The site on gamma-aminobutyric acid receptor-associated protein-like 2 posed a mixed chemical problem. A largely hydrophobic C-terminal helix lay beside a loop of polar side chains and backbone groups, and an antibody Fv had to cover the greasy surface while satisfying its polar neighbours. Every structure and every effect on binding described here came from a model's predictions, and none was measured.

Target sequence: MKWMFKEDHSLEHRCVESAKIRAKYPDRVPVIVEKVSGSQIVDIDKRKYLVPSDITVAQFMWIIRKRIQLPSEKAIFLFVDKTVPQSSLTMGHALREGKKMKMDYLYVAYSGENHFWLLRAIAG

Starting design: VH: QVQLVQSGAEVKKPGSSVKVSCKASGGTDTNYVISWVRQAPGQGLEYLGWIFLDQLVTKYNEKFKGRVTITADKSTSTAYMELSSLRSEDTAVYYCARKILTFDKDKNEQYWGQGTMVTVSS VL: DVVMTQSPLSLPVTLGQPASISCRSSQSLVDDDGDNYLYWFQQRPGQSPRRLIYKASNRSSGVPDRFSGSGSGTDFTLKISRVEAEDVGVYYCMQSLQFPPTFGQGTKLEIK

Predicted structure:
């Protein structure tokens, strides 16, 4: 997946910025949210989030649904590091689970209809 | 330990339908996928489709032209596969398989049911 | 659909000797990040399939280290370093990059 935030900002800049945010807000997770390329779902108008580390992936998914005004009958899928995160996982745990000792942002992609990432999970 | 227990063997006539159940025991998480795969006697494996239990989203192999329907009941941890307009070439063992969605490669487990023999004969 | 071709289809092996099974796909199975969506399954006589290898080279939990997978793109190999009696069965490769997932024809491993 091509991340517009990574194209707009160097790795060094992202890591310096994320490290400053984490030092100032140690109980928060700096997150970038972008739509999966080619998905028909509505684009999000804000991609930078600072979320409490103790909220779950399920709670964050609900925040994204509200932000894009997604009707309750429409599906949304979130994925991190090419997989679907468990809904009960906290956002702080999601940041740590990728063995990501880097100070970069946590990247969350969303899609409404593309089942390709579920196929990875089936085989996995 | 998760176990997947499937319904018993069935003998069906051409043109009828069959509904196979797959019940998960030992777990209550809904962040998983149930896949359905079949194996004709003496032949290889063929993928039918899957259901993601968290959102009840499905996807089907178009080879079956809408003859396959996959559903689930979260309250009983049971998935179902229904195959309609049965033909003799649908004679096979039908398997369900479960995969929990997780980041943790050490918990990247996949479980298979025991299989359900479906025989289609006139 | 992606066609998966295995060779050999029948593999008689002497106990304690190595075995090698080839799988070739009609399309590349590698994604943008270099991951190969190729999987190996074992089906012992009278049993359900069991996953041995995921993403070409990673052993599933509880799979003995005598099993190893290798390859990338369109050509993949499953190796058993020393065949044991319990290894008798049919081995399948499967791709999951393109829907529907598709399997090779199977390789029947027998002790001679």
């Amino acid at each position: 997946m091509k991340w517009m935030f990574k194209e707009d900002h160097s790795l060094e800049h992202r890591c310096v910025e994320s490290a400053k945010i984490r030092a100032k807000y140690p109980d928060r997770v700096p997150v970038i949210v972008e739509k999966v390329s080619g998905s028909q779902i509505v684009d999000i108008d804000k991609r930078k989030y600072l979320v409490p580390s103790d909220i779950t992936v399920a709670q964050f998914m609900w925040i994204i649904r509200k932000r894009i005004q997604l009707p309750s009958e429409k599906a949304i899928f979130l994925f991190v590091d090419k997989t679907v995160p468990q809904s009960s996982l906290t956002m702080g745990h999601a940041l740590r689970e990728g063995k990501k000792m880097k100070m970069d942002y946590l990247y969350v992609a969303y899609s409404g209809e593309n089942h390709f990432w579920l196929l990875r999970a089936i085989a996995g | 330990q998760v176990q997947l227990v499937q319904s018993g063997a069935e003998v069906k006539k051409p043109g009828s339908s069959v509904k196979v159940s797959c019940k998960a025991s030992g777990g209550t998480d809904t962040n998983y996928v149930i896949s359905w795969v079949r194996q004709a006697p003496g032949q290889g494996l063929e993928y039918l489709g899957w259901i993601f239990l968290d959102q009840l989203v499905t996807k089907y192999n178009e080879k079956f032209k809408g003859r396959v329907t996959i559903t689930a009941d979260k309250s009983t941890s049971t998935a179902y596969m229904e195959l309609s307009s049965l033909r003799s070439e649908d004679t096979a063992v039908y398997y369900c398989a479960r995969k929990i969605l997780t980041f943790d490669k050490d918990k990247n487990e996949q479980y298979w049911g025991q299989g359900t023999m479906v025989t289609v004969s006139s | 659909d992606v066609v998966m071709t295995q060779s050999p289809l029948s593999l008689p092996v002497t106990l304690g000797q190595p075995a090698s099974i080839s799988c070739r796909s009609s399309q590349s199975l590698v994604d943008d990040d270099g991951d190969n969506y190729l999987y190996w399954f074992q089906q012992r006589p009278g049993q359900s399939p069991r996953r041995l290898i995921y993403k070409a080279s990673n052993r599933s939990s509880g799979v003995p280290d005598r099993f190893s997978g290798s390859g990338s793109g369109t050509d993949f190999t499953l190796k058993i370093s020393r065949v044991e009696a319990e290894d008798v069965g049919v081995y399948y490769c499967m791709q999951s990059l393109q829907f529907p997932p598709t399997f090779g024809q199977g390789t029947k491993l027998e002790i001679k």

Binder residues are marked HC or LC for the heavy or light chain, and unmarked residues belong to the target. Numbering runs sequentially along each chain.

At the start, HC Trp50 lay against Leu118 and Ile122 of the target helix, while LC Ser96, LC Phe99 and LC Pro101 gathered around Leu119. HC Phe52 and HC Val57 covered Phe77 on a strand, and aspartates in the first LC loop formed salt bridges with Lys82.

Predicted binding by the HC Gln55→Phe variant trailed that of the starting design. The glutamine, in the second HC loop, had hydrogen-bonded to the backbone of Ile76. A phenyl ring cannot make that bond, which may explain the loss, although the model could not place this variant reliably.

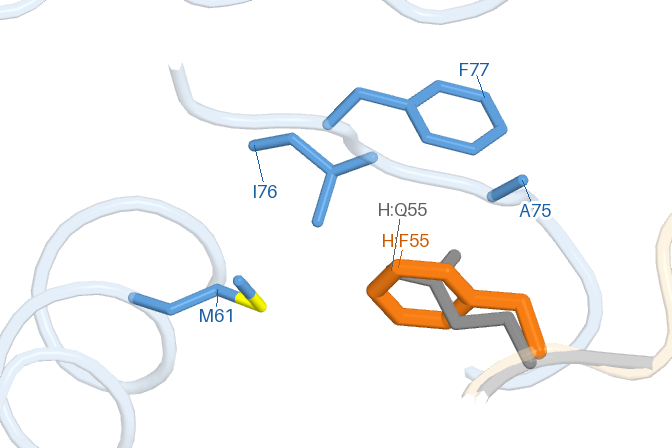
HC Gln55→Phe is laid onto the earlier pose, with the old side chain in gray, the new one in orange and target residues Met61, Ala75, Ile76 and Phe77 in blue. Only one of the repeated predictions is pictured each time, with dashes for its possible hydrogen bonds; the description keeps to bonds found in a majority of the models.

Given HC Gln55→Ala, the model expected weaker binding than for the starting design. Again the pose was uncertain. Since a small nonpolar residue had lost ground just as a large one had, the missing hydrogen bond to Ile76 seemed a likelier cause than crowding.

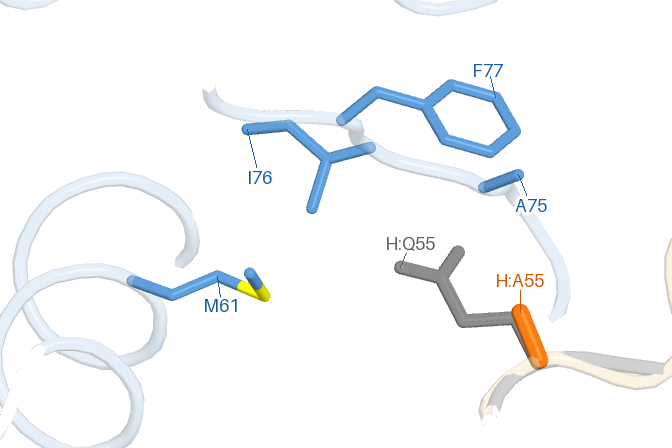
HC Gln55→Ala is laid onto the earlier pose beside Met61, Ala75, Ile76 and Phe77.

When it came to HC Asn31→Phe, modelled binding got worse, and the starting design stayed in place. The asparagine, in the first HC loop, had rested against Gln86. A hydrophobic ring may have suited that polar neighbour poorly, but there was no dependable structure to confirm it.

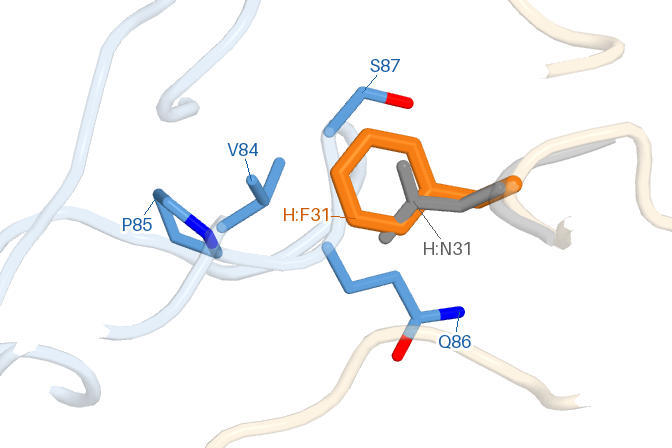
HC Asn31→Phe is overlaid on the earlier pose near Val84, Pro85, Gln86 and Ser87.

Computed binding by the LC Ser96→Ala variant far surpassed that of the starting design. This position in the third LC loop touched Leu119 before and after the edit. Removing the hydroxyl probably spared the cost of burying a polar group against leucine. Elsewhere, LC Tyr37 gained a hydrogen bond to Lys82, and Gly124 exchanged its contact with HC Lys99 for one with LC Lys55. The edit was carried forward.

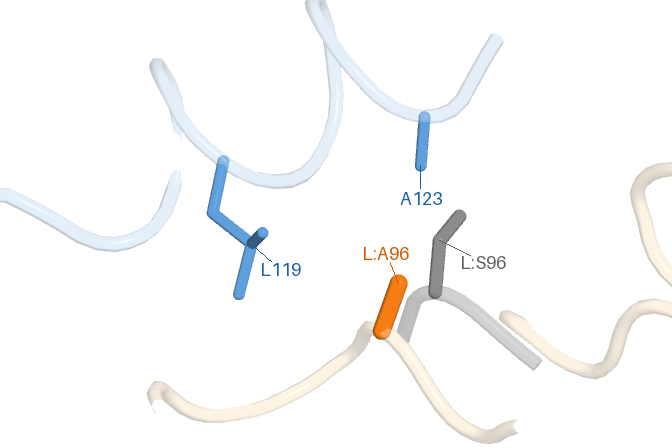
LC Ser96→Ala is shown with Leu119 and Ala123.

Given HC Phe103→Asn, LC Asp31→Asn and LC Tyr54→Phe together, the model expected binding far below that of the best design so far. In the third HC loop, the phenylalanine had covered Val80, Thr83, Pro85, Glu97 and Gly98, whereas asparagine reached only Thr83 and Asp81, bonding to the latter's backbone. LC Asn31 lacked the charge for the Lys82 salt bridge, and LC Asp33 lost its bridge too. Framework position LC 54 only grazed the target's C-terminus in either form. Lost packing and lost charge pairing were both plausible causes, and the set was dropped.

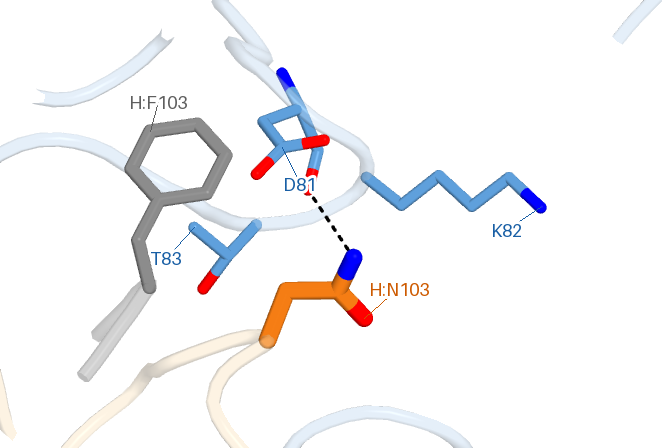
HC Phe103→Asn is shown near Asp81, Lys82 and Thr83, with the old binder laid onto the new pose.

With LC Phe99→Ala, predicted binding stayed about where it was. The ring had rested on Leu119, which alanine scarcely reached, while HC Lys99 picked up contacts with Ala123 and Gly124. Either the ring contributed little or those gains offset its removal. The best design so far kept its phenylalanine.

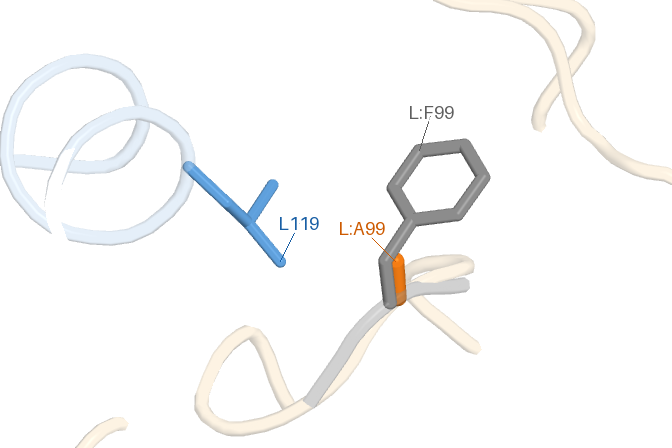
LC Phe99→Ala is shown beside Leu119.

Modelled binding by the HC Gln55→Arg variant surpassed that of the best design so far, in which the glutamine now simply lay against Phe77. Arginine kept that contact, reached Met61 and hydrogen-bonded to the Ile76 backbone. A long aliphatic stem ending in hydrogen-bond donors seemed to offer a combination that neither phenylalanine nor alanine could. LC Tyr39 lost its packing against Gly124, but the edit was retained.

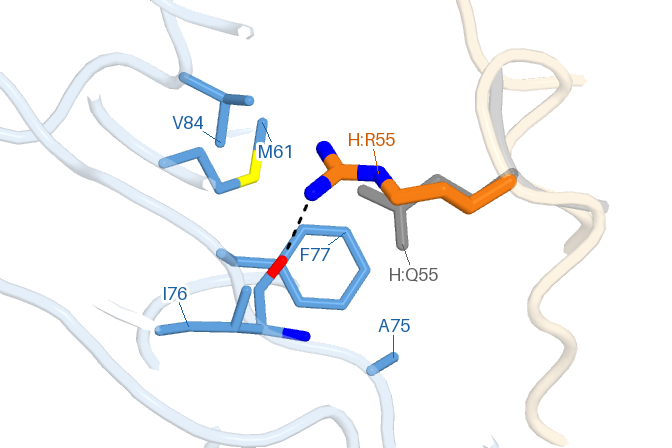
HC Gln55→Arg is shown among Met61, Ala75, Ile76, Phe77 and Val84.

Given HC Val57→Ile, HC Phe103→Met and LC Asp32→Ile, the model expected improved binding. HC Ile57 stayed on Phe77. HC Met103 left the phenylalanine's patch for Trp117 and Ala121 on the helix, and its backbone paired with that of Lys82. LC Asp32 had only brushed Met1, and its replacement found no lasting partner. HC Thr30 and HC Asp54 gained hydrogen bonds to Gln86 and Ser87 respectively, while LC Asp31 and LC Asp33 lost their salt bridges to Lys82. No single edit could be credited, and all three were carried forward.

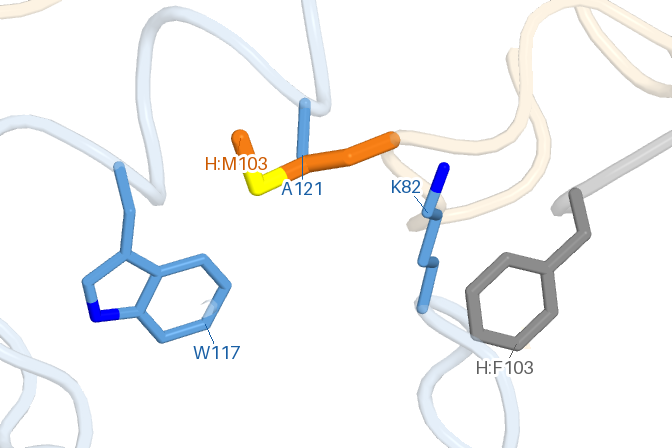
HC Phe103→Met is shown with Lys82, Trp117 and Ala121, with the old binder overlaid on the new pose.

When it came to HC Thr102→Trp, computed binding got much worse. Threonine had hydrogen-bonded to Thr83 and to the Lys82 backbone. Tryptophan spread across Val80, Thr83, Val84, Pro85, Leu89 and Glu97 but made neither bond. The binder shifted, parting HC Trp50 from Leu118 and HC Phe52 from Val84. Broader local packing apparently could not repay the disruption, and threonine stayed.

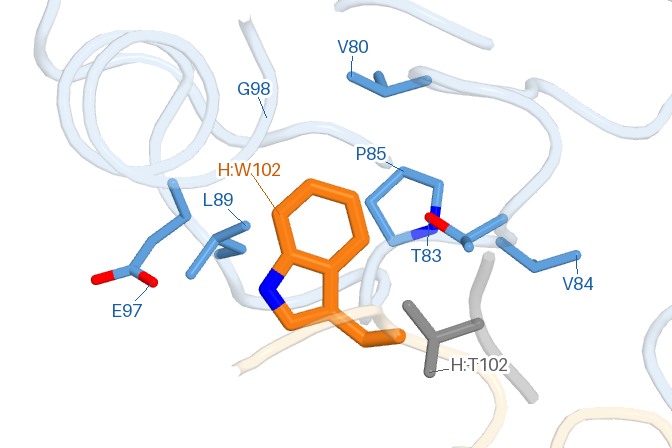
HC Thr102→Trp is shown near Val80, Thr83, Val84, Pro85, Leu89 and Glu97, with the old binder laid onto the new pose.

Predicted binding by the HC Thr30→Gln variant fell behind that of the best design so far. Threonine had bonded to Gln86 through its own backbone, whereas the new glutamine hardly met that residue. Because the bond came from the main chain, the effect was probably indirect, with the branched threonine perhaps helping to shape the loop. The edit was set aside.

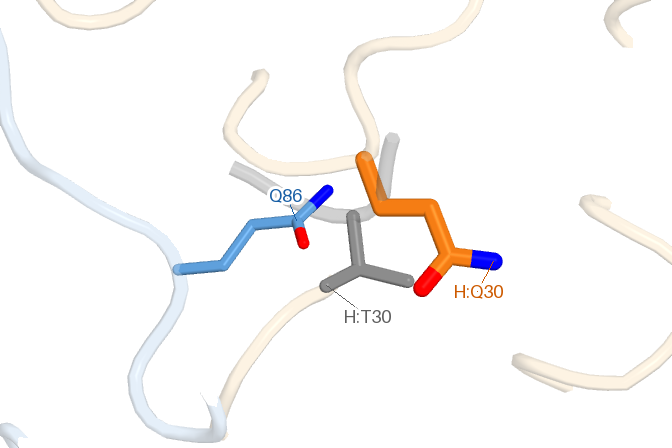
HC Thr30→Gln is shown beside Gln86.

Given HC Asn31→Tyr, the model expected greatly diminished binding. Asparagine had bonded to the Val84 backbone and touched Gln86. Tyrosine kept both interactions, added a bond to the Pro85 backbone and pressed against Val84 and Pro85. However, the pose moved, HC Phe52 left Phe77 and Val84, and HC Thr30 lost its bond to Gln86. Together with the earlier phenylalanine result, this suggested too little room for an aromatic ring, and asparagine remained.

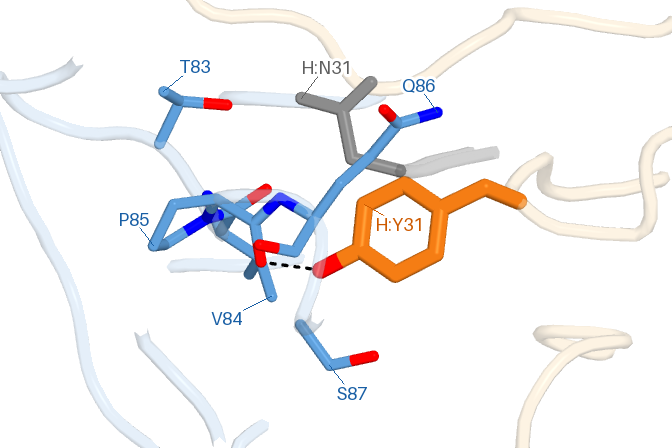
HC Asn31→Tyr is shown along the target loop from Thr83 to Ser87.

As for HC Asp29→Ser, HC Lys99→Gly and LC Gln98→Lys combined, modelled binding got worse. HC Lys99 had bonded to the Ala121 backbone and leaned on Ile122, while glycine kept only a faint contact with Ala121. Position HC 29 lost a marginal contact with Gln86, and LC 98 remained at the fringe of Leu119. The backbone pairing of HC Leu101 with Val84 also disappeared. The glycine edit was the likeliest cause, though it was never tested alone, and none of the three was kept.

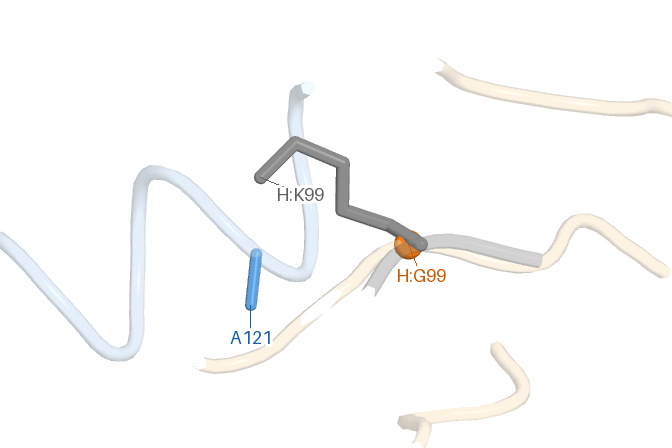
HC Lys99→Gly is shown beside Ala121, with the old binder overlaid on the new pose.

Computed binding by the variant with HC Asp54→Gln, HC Ile57→Tyr and HC Met103→Asp trailed far behind that of the best design so far. HC Gln54 lost the aspartate's hydrogen bonds to Ser87, while HC Tyr57 kept Phe77 and added Leu118. HC Asp103 gave up Trp117, Ala121 and the backbone bond to Lys82, merely skimming Thr83. A carboxylate would be expected to suit that hydrophobic patch poorly, but the edits could not be separated, and all were dropped.

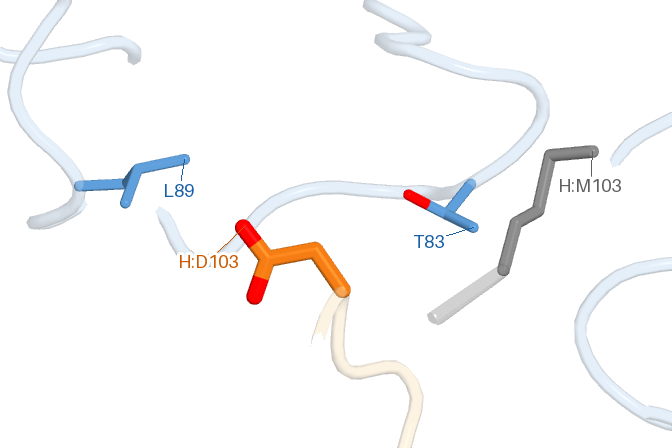
HC Met103→Asp is shown near Thr83 and Leu89, with the old binder laid onto the new pose.

Given HC Trp50→Tyr, HC Phe52→Met and HC Asp54→His, the model expected much weaker binding. HC Tyr50 still met Leu118 and Ile122, and HC Met52 held Phe77 but lost Val84. HC His54 still bonded to Ser87, though no longer to its backbone, and lost Gln86. HC Thr30 and HC Thr102 also lost their bonds to Gln86 and Thr83 respectively. A looser hold along the target loop may explain the result, with no one edit demonstrably responsible.

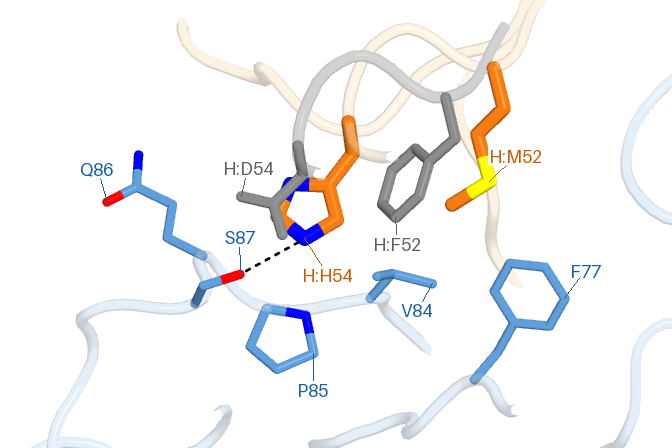
HC Asp54→His and HC Phe52→Met are shown with Phe77, Val84, Pro85, Gln86 and Ser87.

The best design overall carried HC Gln55→Arg, HC Val57→Ile, HC Phe103→Met, LC Asp32→Ile and LC Ser96→Ala. Its predicted binding was far better than that of the start, and its interface was modelled with confidence.

Final design: VH: QVQLVQSGAEVKKPGSSVKVSCKASGGTDTNYVISWVRQAPGQGLEYLGWIFLDRLITKYNEKFKGRVTITADKSTSTAYMELSSLRSEDTAVYYCARKILTMDKDKNEQYWGQGTMVTVSS VL: DVVMTQSPLSLPVTLGQPASISCRSSQSLVDIDGDNYLYWFQQRPGQSPRRLIYKASNRSSGVPDRFSGSGSGTDFTLKISRVEAEDVGVYYCMQALQFPPTFGQGTKLEIK

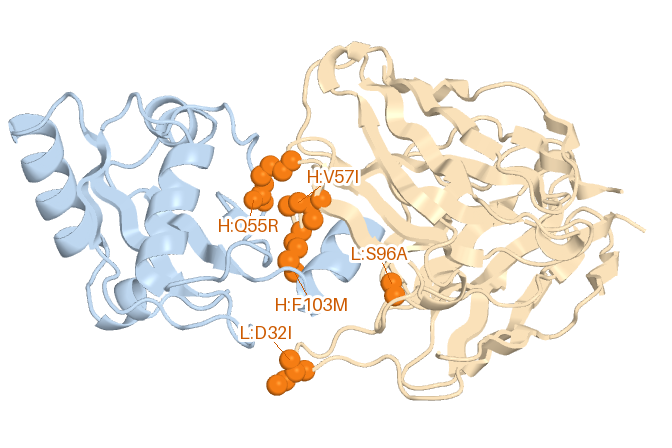
The whole final complex is shown with the target in pale blue, the binder in pale orange and the side chains that differ from the start as orange spheres.

The predictions favored nonpolar cover for the target's helix and strand. That meant a small alanine at LC 96 against Leu119, where the ring of LC Phe99 appeared dispensable. In the best model, HC Trp50, HC Phe52, HC Ile57, HC Leu101 and HC Met103 covered Phe77, Val84, Trp117, Leu118, Ala121 and Ile122 between them, although their individual contributions were not isolated. At HC 55, the preferred side chain was arginine, a long donor able to reach both Met61 and the Ile76 backbone.

Along the loop from Lys82 to Ser87, the predictions favored compact polar residues: HC Thr30, HC Asn31 and HC Thr102. Combined edits gave more tentative support for keeping HC Asp54 on that loop and HC Lys99 on the helix, and for avoiding short polar residues at HC 103. The clearest things to avoid were nonpolar residues at HC 55 and bulky aromatics at HC 31 or HC 102, where added local contact came with a shifted pose and weaker predicted binding.